Researcher: The target is a eukaryotic-type N-acetylglucosamine kinase from Alphaproteobacteria.

Target sequence: MSAATDLYLGVDGGGTGCRCRLETAQGEVLGSGIAGPASLRLGLDASLAAVMQAARGAMSEAGLGEDQFSRVRAGICLAGIGRKGMQEELAGWASPFARTVFESDGLAACLGAHSGEDGGIIIIGTGSIGLARVAGREIRIGGYGFPVGDEGSGADLGLAAIRVSLRAHDGREPQTRFTTDVLARFQGDPFEVIAWMDKAHATDYATLAPLVLRHADLGDSHARAIMQNGAALIDAMVRTLFEREVPRVALIGGLSSAMEAWLAPDVRRRLSTVRGDAIAGALSLVRGHHAAG

Starting binder: SRTVDEFIEEAERMIEEMKRNGADPDDIAELESFLEYLRENGADDDEFQDLLYEIQFFLGMGDFDRFREIYRRLRNR

Predicted starting complex, target first:
Amino acid sequence: MSAATDLYLGVDGGGTGCRCRLETAQGEVLGSGIAGPASLRLGLDASLAAVMQAARGAMSEAGLGEDQFSRVRAGICLAGIGRKGMQEELAGWASPFARTVFESDGLAACLGAHSGEDGGIIIIGTGSIGLARVAGREIRIGGYGFPVGDEGSGADLGLAAIRVSLRAHDGREPQTRFTTDVLARFQGDPFEVIAWMDKAHATDYATLAPLVLRHADLGDSHARAIMQNGAALIDAMVRTLFEREVPRVALIGGLSSAMEAWLAPDVRRRLSTVRGDAIAGALSLVRGHHAAG
Amino acid sequence: SRTVDEFIEEAERMIEEMKRNGADPDDIAELESFLEYLRENGADDDEFQDLLYEIQFFLGMGDFDRFREIYRRLRNR
Repeated sequence: MSAATDLYLGVDGGGTGCRCRLETAQGEVLGSGIAGPASLRLGLDASLAAVMQAARGAMSEAGLGEDQFSRVRAGICLAGIGRKGMQEELAGWASPFARTVFESDGLAACLGAHSGEDGGIIIIGTGSIGLARVAGREIRIGGYGFPVGDEGSGADLGLAAIRVSLRAHDGREPQTRFTTDVLARFQGDPFEVIAWMDKAHATDYATLAPLVLRHADLGDSHARAIMQNGAALIDAMVRTLFEREVPRVALIGGLSSAMEAWLAPDVRRRLSTVRGDAIAGALSLVRGHHAAG
Repeated sequence: SRTVDEFIEEAERMIEEMKRNGADPDDIAELESFLEYLRENGADDDEFQDLLYEIQFFLGMGDFDRFREIYRRLRNR
């Protein structure tokens, strides 16, 4: 293997785990690493310990010792970085790397989708949010939280499924196989829905999204209407980013493929393909940054 | 609409990306087990199709804990 003087590490650290990838300047993958949760909500020391565990794993896979960290330029993207005082605490960390850049997980995903170029994303999963980076500025659309926000998301689809199924139960809407299947999750009893919702979170509502998707594919009029309404909300977010002169927009997240099929054709044709993941975005933070001299 | 074969093809692409990106080996192994199960046990009943849509959704979300839970239910029915 030819010797490269600089090595590049991209880290994506979130609430469920931490992943990283080590690359040469030419983009050759040397190793990867995983660790437990690295969200800054868990505390700075725990988060950075998970980062370093993943980083050590990637170095070991590359056949490199910890004495080689001084060759590494690290882009470290972590959930929770927007918390008060966090940038100051991170600036005080005695990093073993030659260069360290900390950023949010959202920016990493955005940069990854567009190979480090200006652009935006709509993230569609349990919740929904639009993010963009244009000329050094960040733009946010939506993402206010379920149930008042996260429109077009899995949680939103689940809420709509329950609402139409309760109307069908009362006779205000036709009963269908879809509405029956939704209420079957609650023993066919609206009072079980009421008891459940006192403790339910967005993720619990999102567990109903697969029923919506399946019954929409089967042609159920309620499920199709739910998908059409959700898609219109996502369509509006995409158009809003374009109106703010964001040059390219991609969809990401676990519901993105399913939702894309329901978007207006002119919006669909303008969407960019996703070119890389959040680790690629984290790597891009340090590939254009050189030591002075 | 989506067939079991189309899902298998998409999941195979997912496994290759996971291997390339250094995903957890246990998650890869479990997904490979699921593909083998689908090839041997593809079904057309509503319960199987509901569980398959759930698995597809949660794999797309990267929620392997939920995937394991639902796959276990599918195997045990």

Modeller: Nothing here is measured in a lab; structures and effects alike are computed predictions.

Researcher: How does the mutant with G to A at binder position 60 compare with the starting sequence on binding?

Modeller: It is predicted to come out ahead, and becomes the parent sequence. G60, in the binder's third helix, only grazes the target's G253 and G254, whereas alanine rests against G254. The added methyl probably fills a small gap, and alanine also favors a helix more than glycine does.

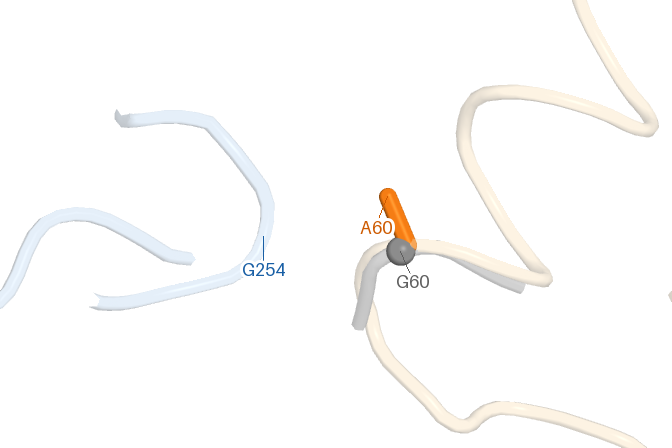
G to A at position 60 beside the target's G254, with the old side chain gray, the new one orange and target residues blue. The close-ups each come from a single predicted structure, whose polar contacts are dashed; the text counts only contacts that most of the models share.

Researcher: What do you expect from E to L at position 10, D to T at 50 and F to W at 58 together?

Modeller: Probably stronger engagement, so all three carry forward. Position 10, in the first helix, has no lasting target contact either way. In the third helix, T50 trades aspartate's salt bridge with the target's R214 for a hydrogen bond. The larger W58 keeps phenylalanine's contact with the target's T207 and reaches A206 too, while the binder's M61 leaves the target's T126. Broader aromatic coverage may help, but no single substitution can take the credit.

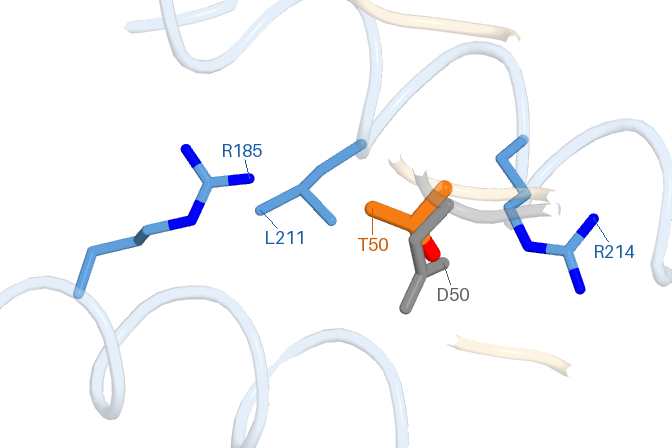
D to T at position 50, with the target's R185, L211 and R214.

Researcher: How does M to F at position 61 change binding?

Modeller: It is predicted to erode binding badly, so M61 stays. Both side chains lie against the target's loop glycines G125 and G254. Elsewhere, the binder's F57 and R66 gain contacts with the target's L213 and T207, but its A60 loses G254 and its D24 loses I34. I infer that a rigid ring fits this backbone surface less well than flexible methionine and shifts the binder.

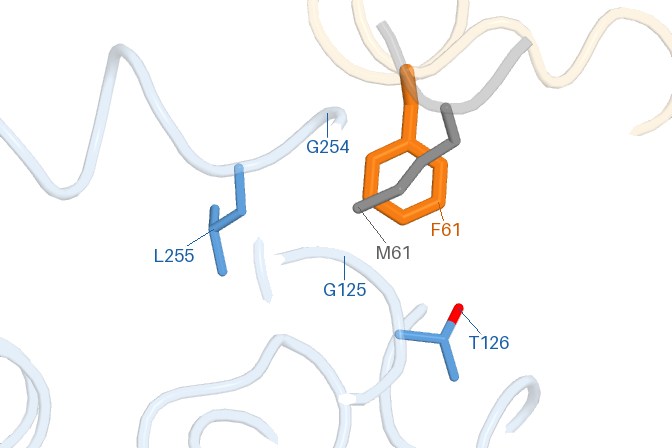
M to F at position 61, with the target's G125, T126, G254 and L255.

Researcher: Is the effect of E to Y at position 54 on affinity positive, negative or null?

Modeller: Strongly negative in the prediction, so E54 remains. This third-helix glutamate forms a salt bridge with the target's R185 and touches P210. Tyrosine keeps P210, adds L211, and hydrogen-bonds to R185 and the T207 backbone. The binder's M61 regains the target's T126, but W58 loses A206. The new contacts apparently cannot make up for the lost charge pair, and the ring may crowd W58.

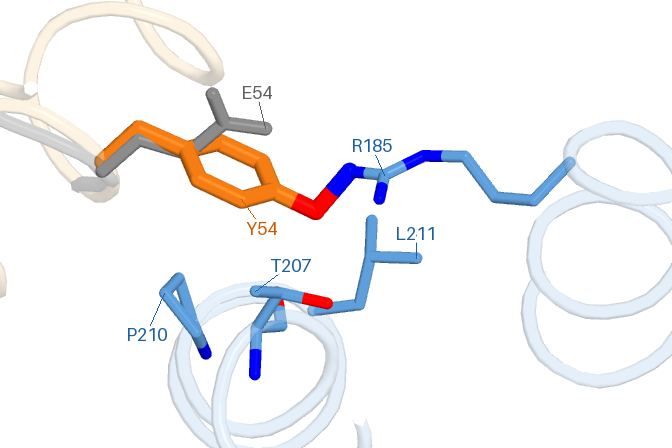
E to Y at position 54, with the target's R185, T207, P210 and L211.

Researcher: Where does Q to M at position 49 stand against the parent sequence?

Modeller: Ahead on predicted binding, and it becomes the new parent sequence. In the third helix, Q49 only brushes the target's R214, while methionine settles against it. The binder's M61 also picks up the target's L255. Arginine's hydrocarbon stem plausibly suits a nonpolar neighbor.

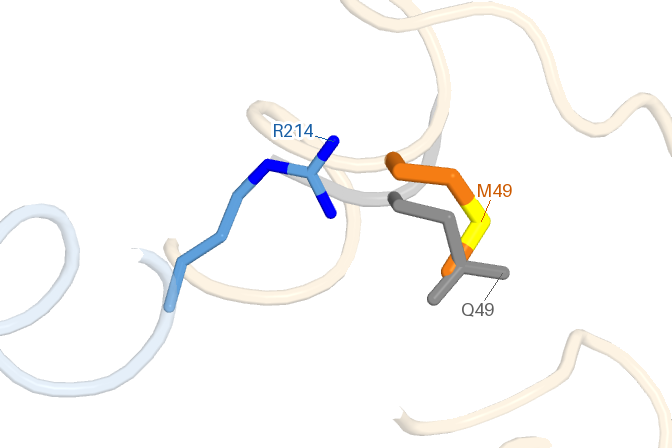
Q to M at position 49, with the target's R214.

Researcher: What would A to E at position 23 do to engagement?

Modeller: Probably nothing, and the parent sequence stands. Neither residue at this binder loop position stays in contact with the target, so the new charge has no partner there.

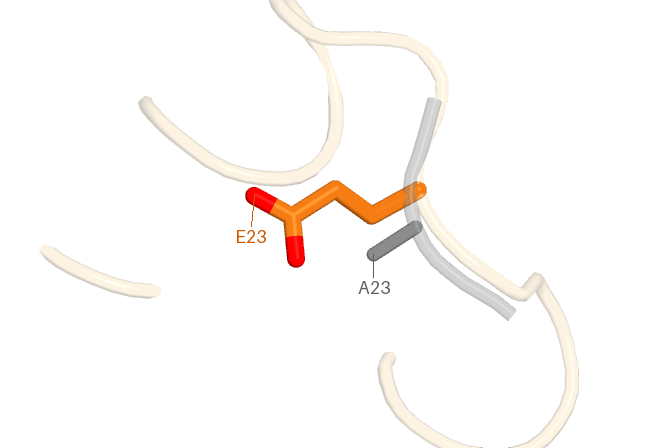
A to E at position 23, with no target residue close enough to draw.

Researcher: How does E to A at position 9 affect binding?

Modeller: It is expected to leave binding as is, and is not kept. This first-helix position makes no sustained target contact before or after, so removing the charge seems to cost nothing.

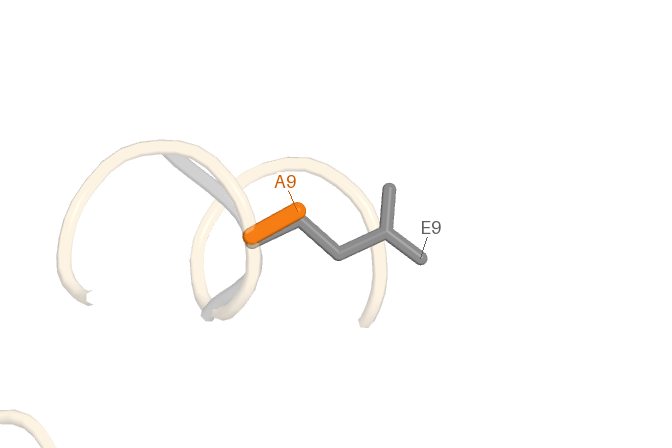
E to A at position 9, with no target residue near enough to show.

Researcher: Which way does M to E at position 61 move affinity, if at all?

Modeller: Down, by prediction, so methionine stays. Glutamate still touches the target's G125 and G254 and hydrogen-bonds to the T126 and G254 backbones, but gives up L255. The binder's F57 shifts from the target's A209 toward those glycines, T50 loses its bond to R214, and G22 gains a backbone bond to S32. Burying a charge probably costs more than the new bonds repay. As with phenylalanine, the site seems to prefer a flexible nonpolar chain.

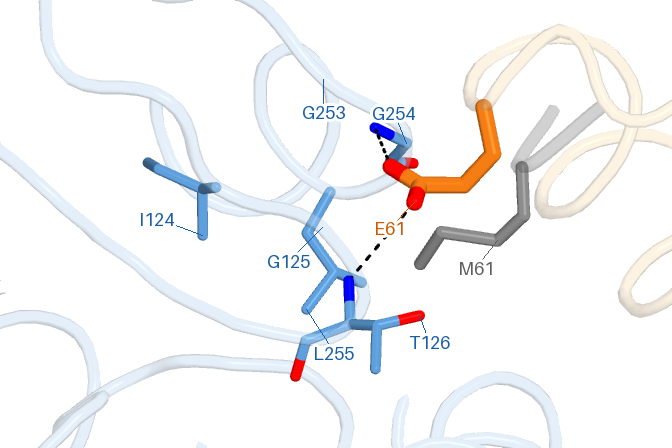
M to E at position 61, with the target's I124, G125, T126, G253, G254 and L255.

Researcher: How does F to L at position 57 stack up against the parent sequence?

Modeller: Far behind in predicted binding, so it is dropped. From the third helix, F57 spans the target's A206, A209, P210 and L255. Leucine reaches only P210 and L255, which suggests that this nonpolar patch needs the breadth of a ring.

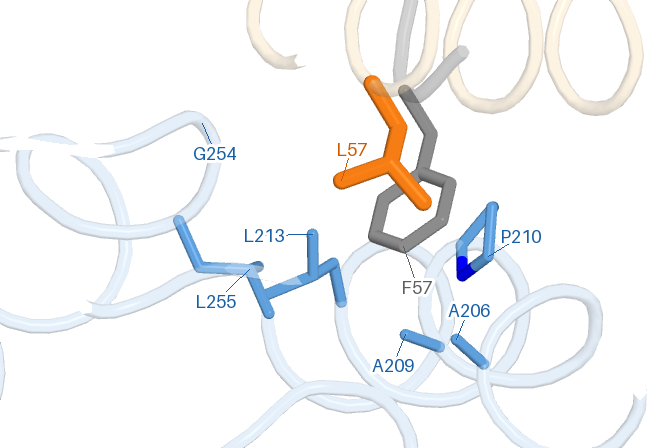
F to L at position 57, with the target's A206, A209, P210, L213, G254 and L255.

Researcher: What follows from R to K at position 2, G to Y at 22 and Y to E at 53 together?

Modeller: Probably much weaker engagement, and none is kept. In the binder's loops, K2 loses arginine's faint contact with the target's D217, while Y22 swaps glycine's slight touch on I34 for contacts with V29 and S32, including a backbone hydrogen bond.

In the third helix, Y53 lies across the target's L213, R214 and D217 and hydrogen-bonds to D217. E53 keeps only R214, adding a salt bridge to it. The binder's F57 and M61 gain L213 and T126, but its D46 loses salt bridges to R177 and R214 and moves away from the like-charged D181. Losing the tyrosine is a plausible cause, though this mutant doesn't isolate it.

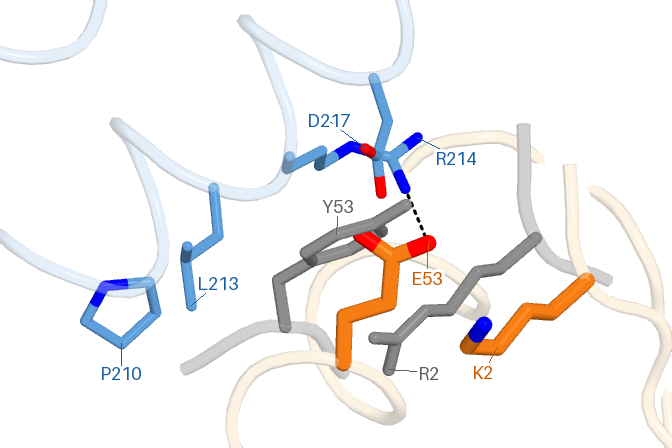
Y to E at position 53 and R to K at position 2, with the target's P210, L213, R214 and D217.

Researcher: What does N to E at position 21 do to binding?

Modeller: It leaves predicted binding about the same, so N21 stays. This first-helix asparagine skims the target's R19. Glutamate forms a salt bridge with R19 but also approaches the target's D277, and the binder's M61 loses L255. Attraction and repulsion may cancel.

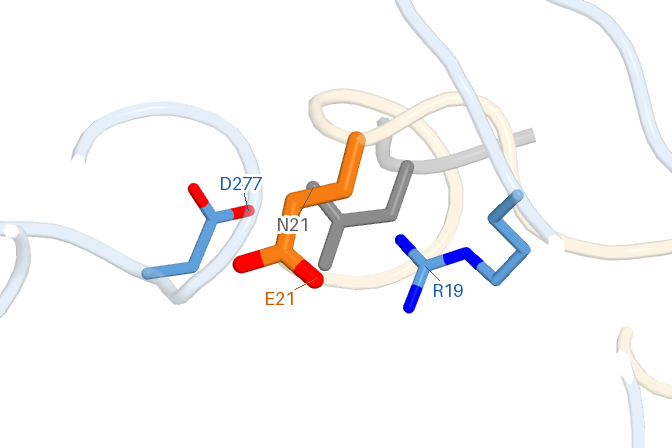
N to E at position 21, with the target's R19 and D277.

Researcher: Is R to H at position 66 positive, negative or null for affinity?

Modeller: Null, as modelled, so the parent sequence is unchanged. R66, in the fourth helix, only grazes the target's T203, D204 and T207, and histidine makes no lasting contact. Those glancing touches seem to contribute little.

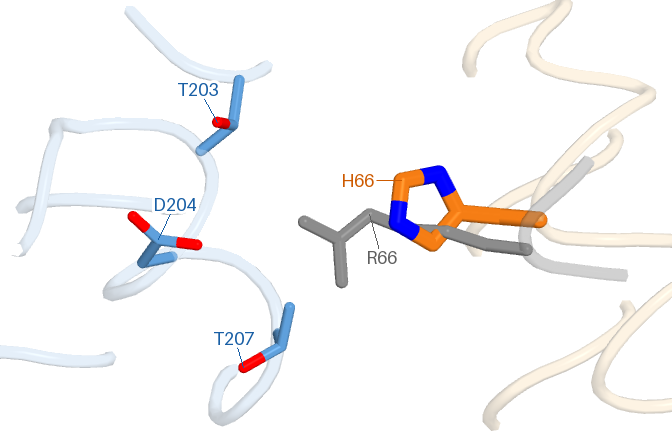
R to H at position 66, with the target's T203, D204 and T207.

Researcher: How does combining N to E at position 21, D to V at 27 and A to T at 43 compare?

Modeller: Roughly level in predicted binding, and none carries forward. E21 again pairs with the target's R19 while sitting near D277. Binder positions 27, in the second helix, and 43, in a loop, have no persistent target contact before or after.

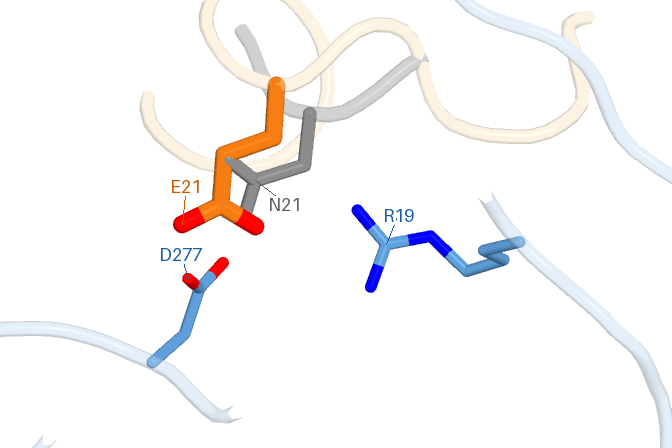
N to E at position 21 in the combined mutant, with the target's R19 and D277.

Researcher: What do you predict for E to A at position 40?

Modeller: Probably no change in engagement, so E40 stays. Neither residue at this second-helix position holds a target contact. The binder's M61 slips off the target's L255, with no evident penalty.

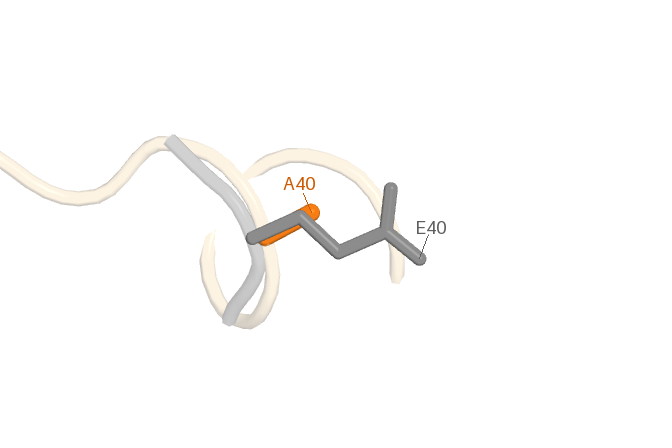
E to A at position 40, with no target residue close enough to draw.

Researcher: Which design is best overall?

Modeller: The parent sequence carrying L10, M49, T50, W58 and A60. It is predicted to bind far better than the start, and its modelled interface is confident.

Final binder: SRTVDEFIELAERMIEEMKRNGADPDDIAELESFLEYLRENGADDDEFMTLLYEIQFWLAMGDFDRFREIYRRLRNR

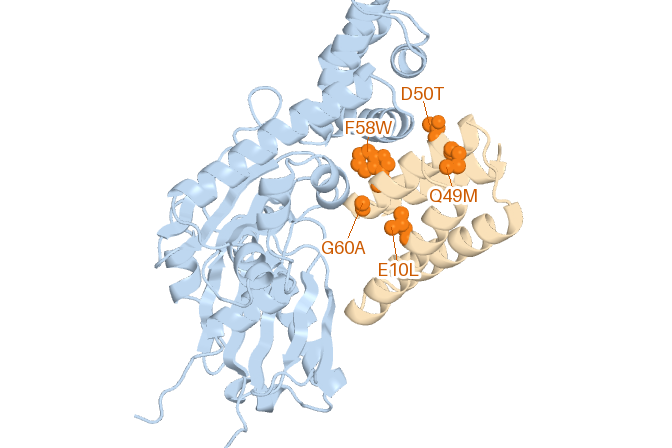
The whole final complex, with the target pale blue, the binder pale orange and side chains that differ from the start as orange spheres.

Researcher: What does this target want from a binder?

Modeller: The predictions favor an interface carried by the binder's third helix. They favor a broad aromatic at 57 over the target's A209, P210 and L255, a small alanine at 60 against G254, and flexible methionines at 61, by G125 and G254, and at 49, along R214. They also favor glutamate at 54, paired with R185.

The binder's D46 pairs with the target's R177 and R214, Y53 bonds to D217, T50 bonds to R214, and W58 covers A206 and T207, though none was varied alone.

The predictions argue against a ring or a negative charge at 61, shrinking 57, or trading the charge at 54 for tyrosine. Extra hydrogen bonds do not ensure a predicted gain, and substitutions away from the third helix make little difference on their own.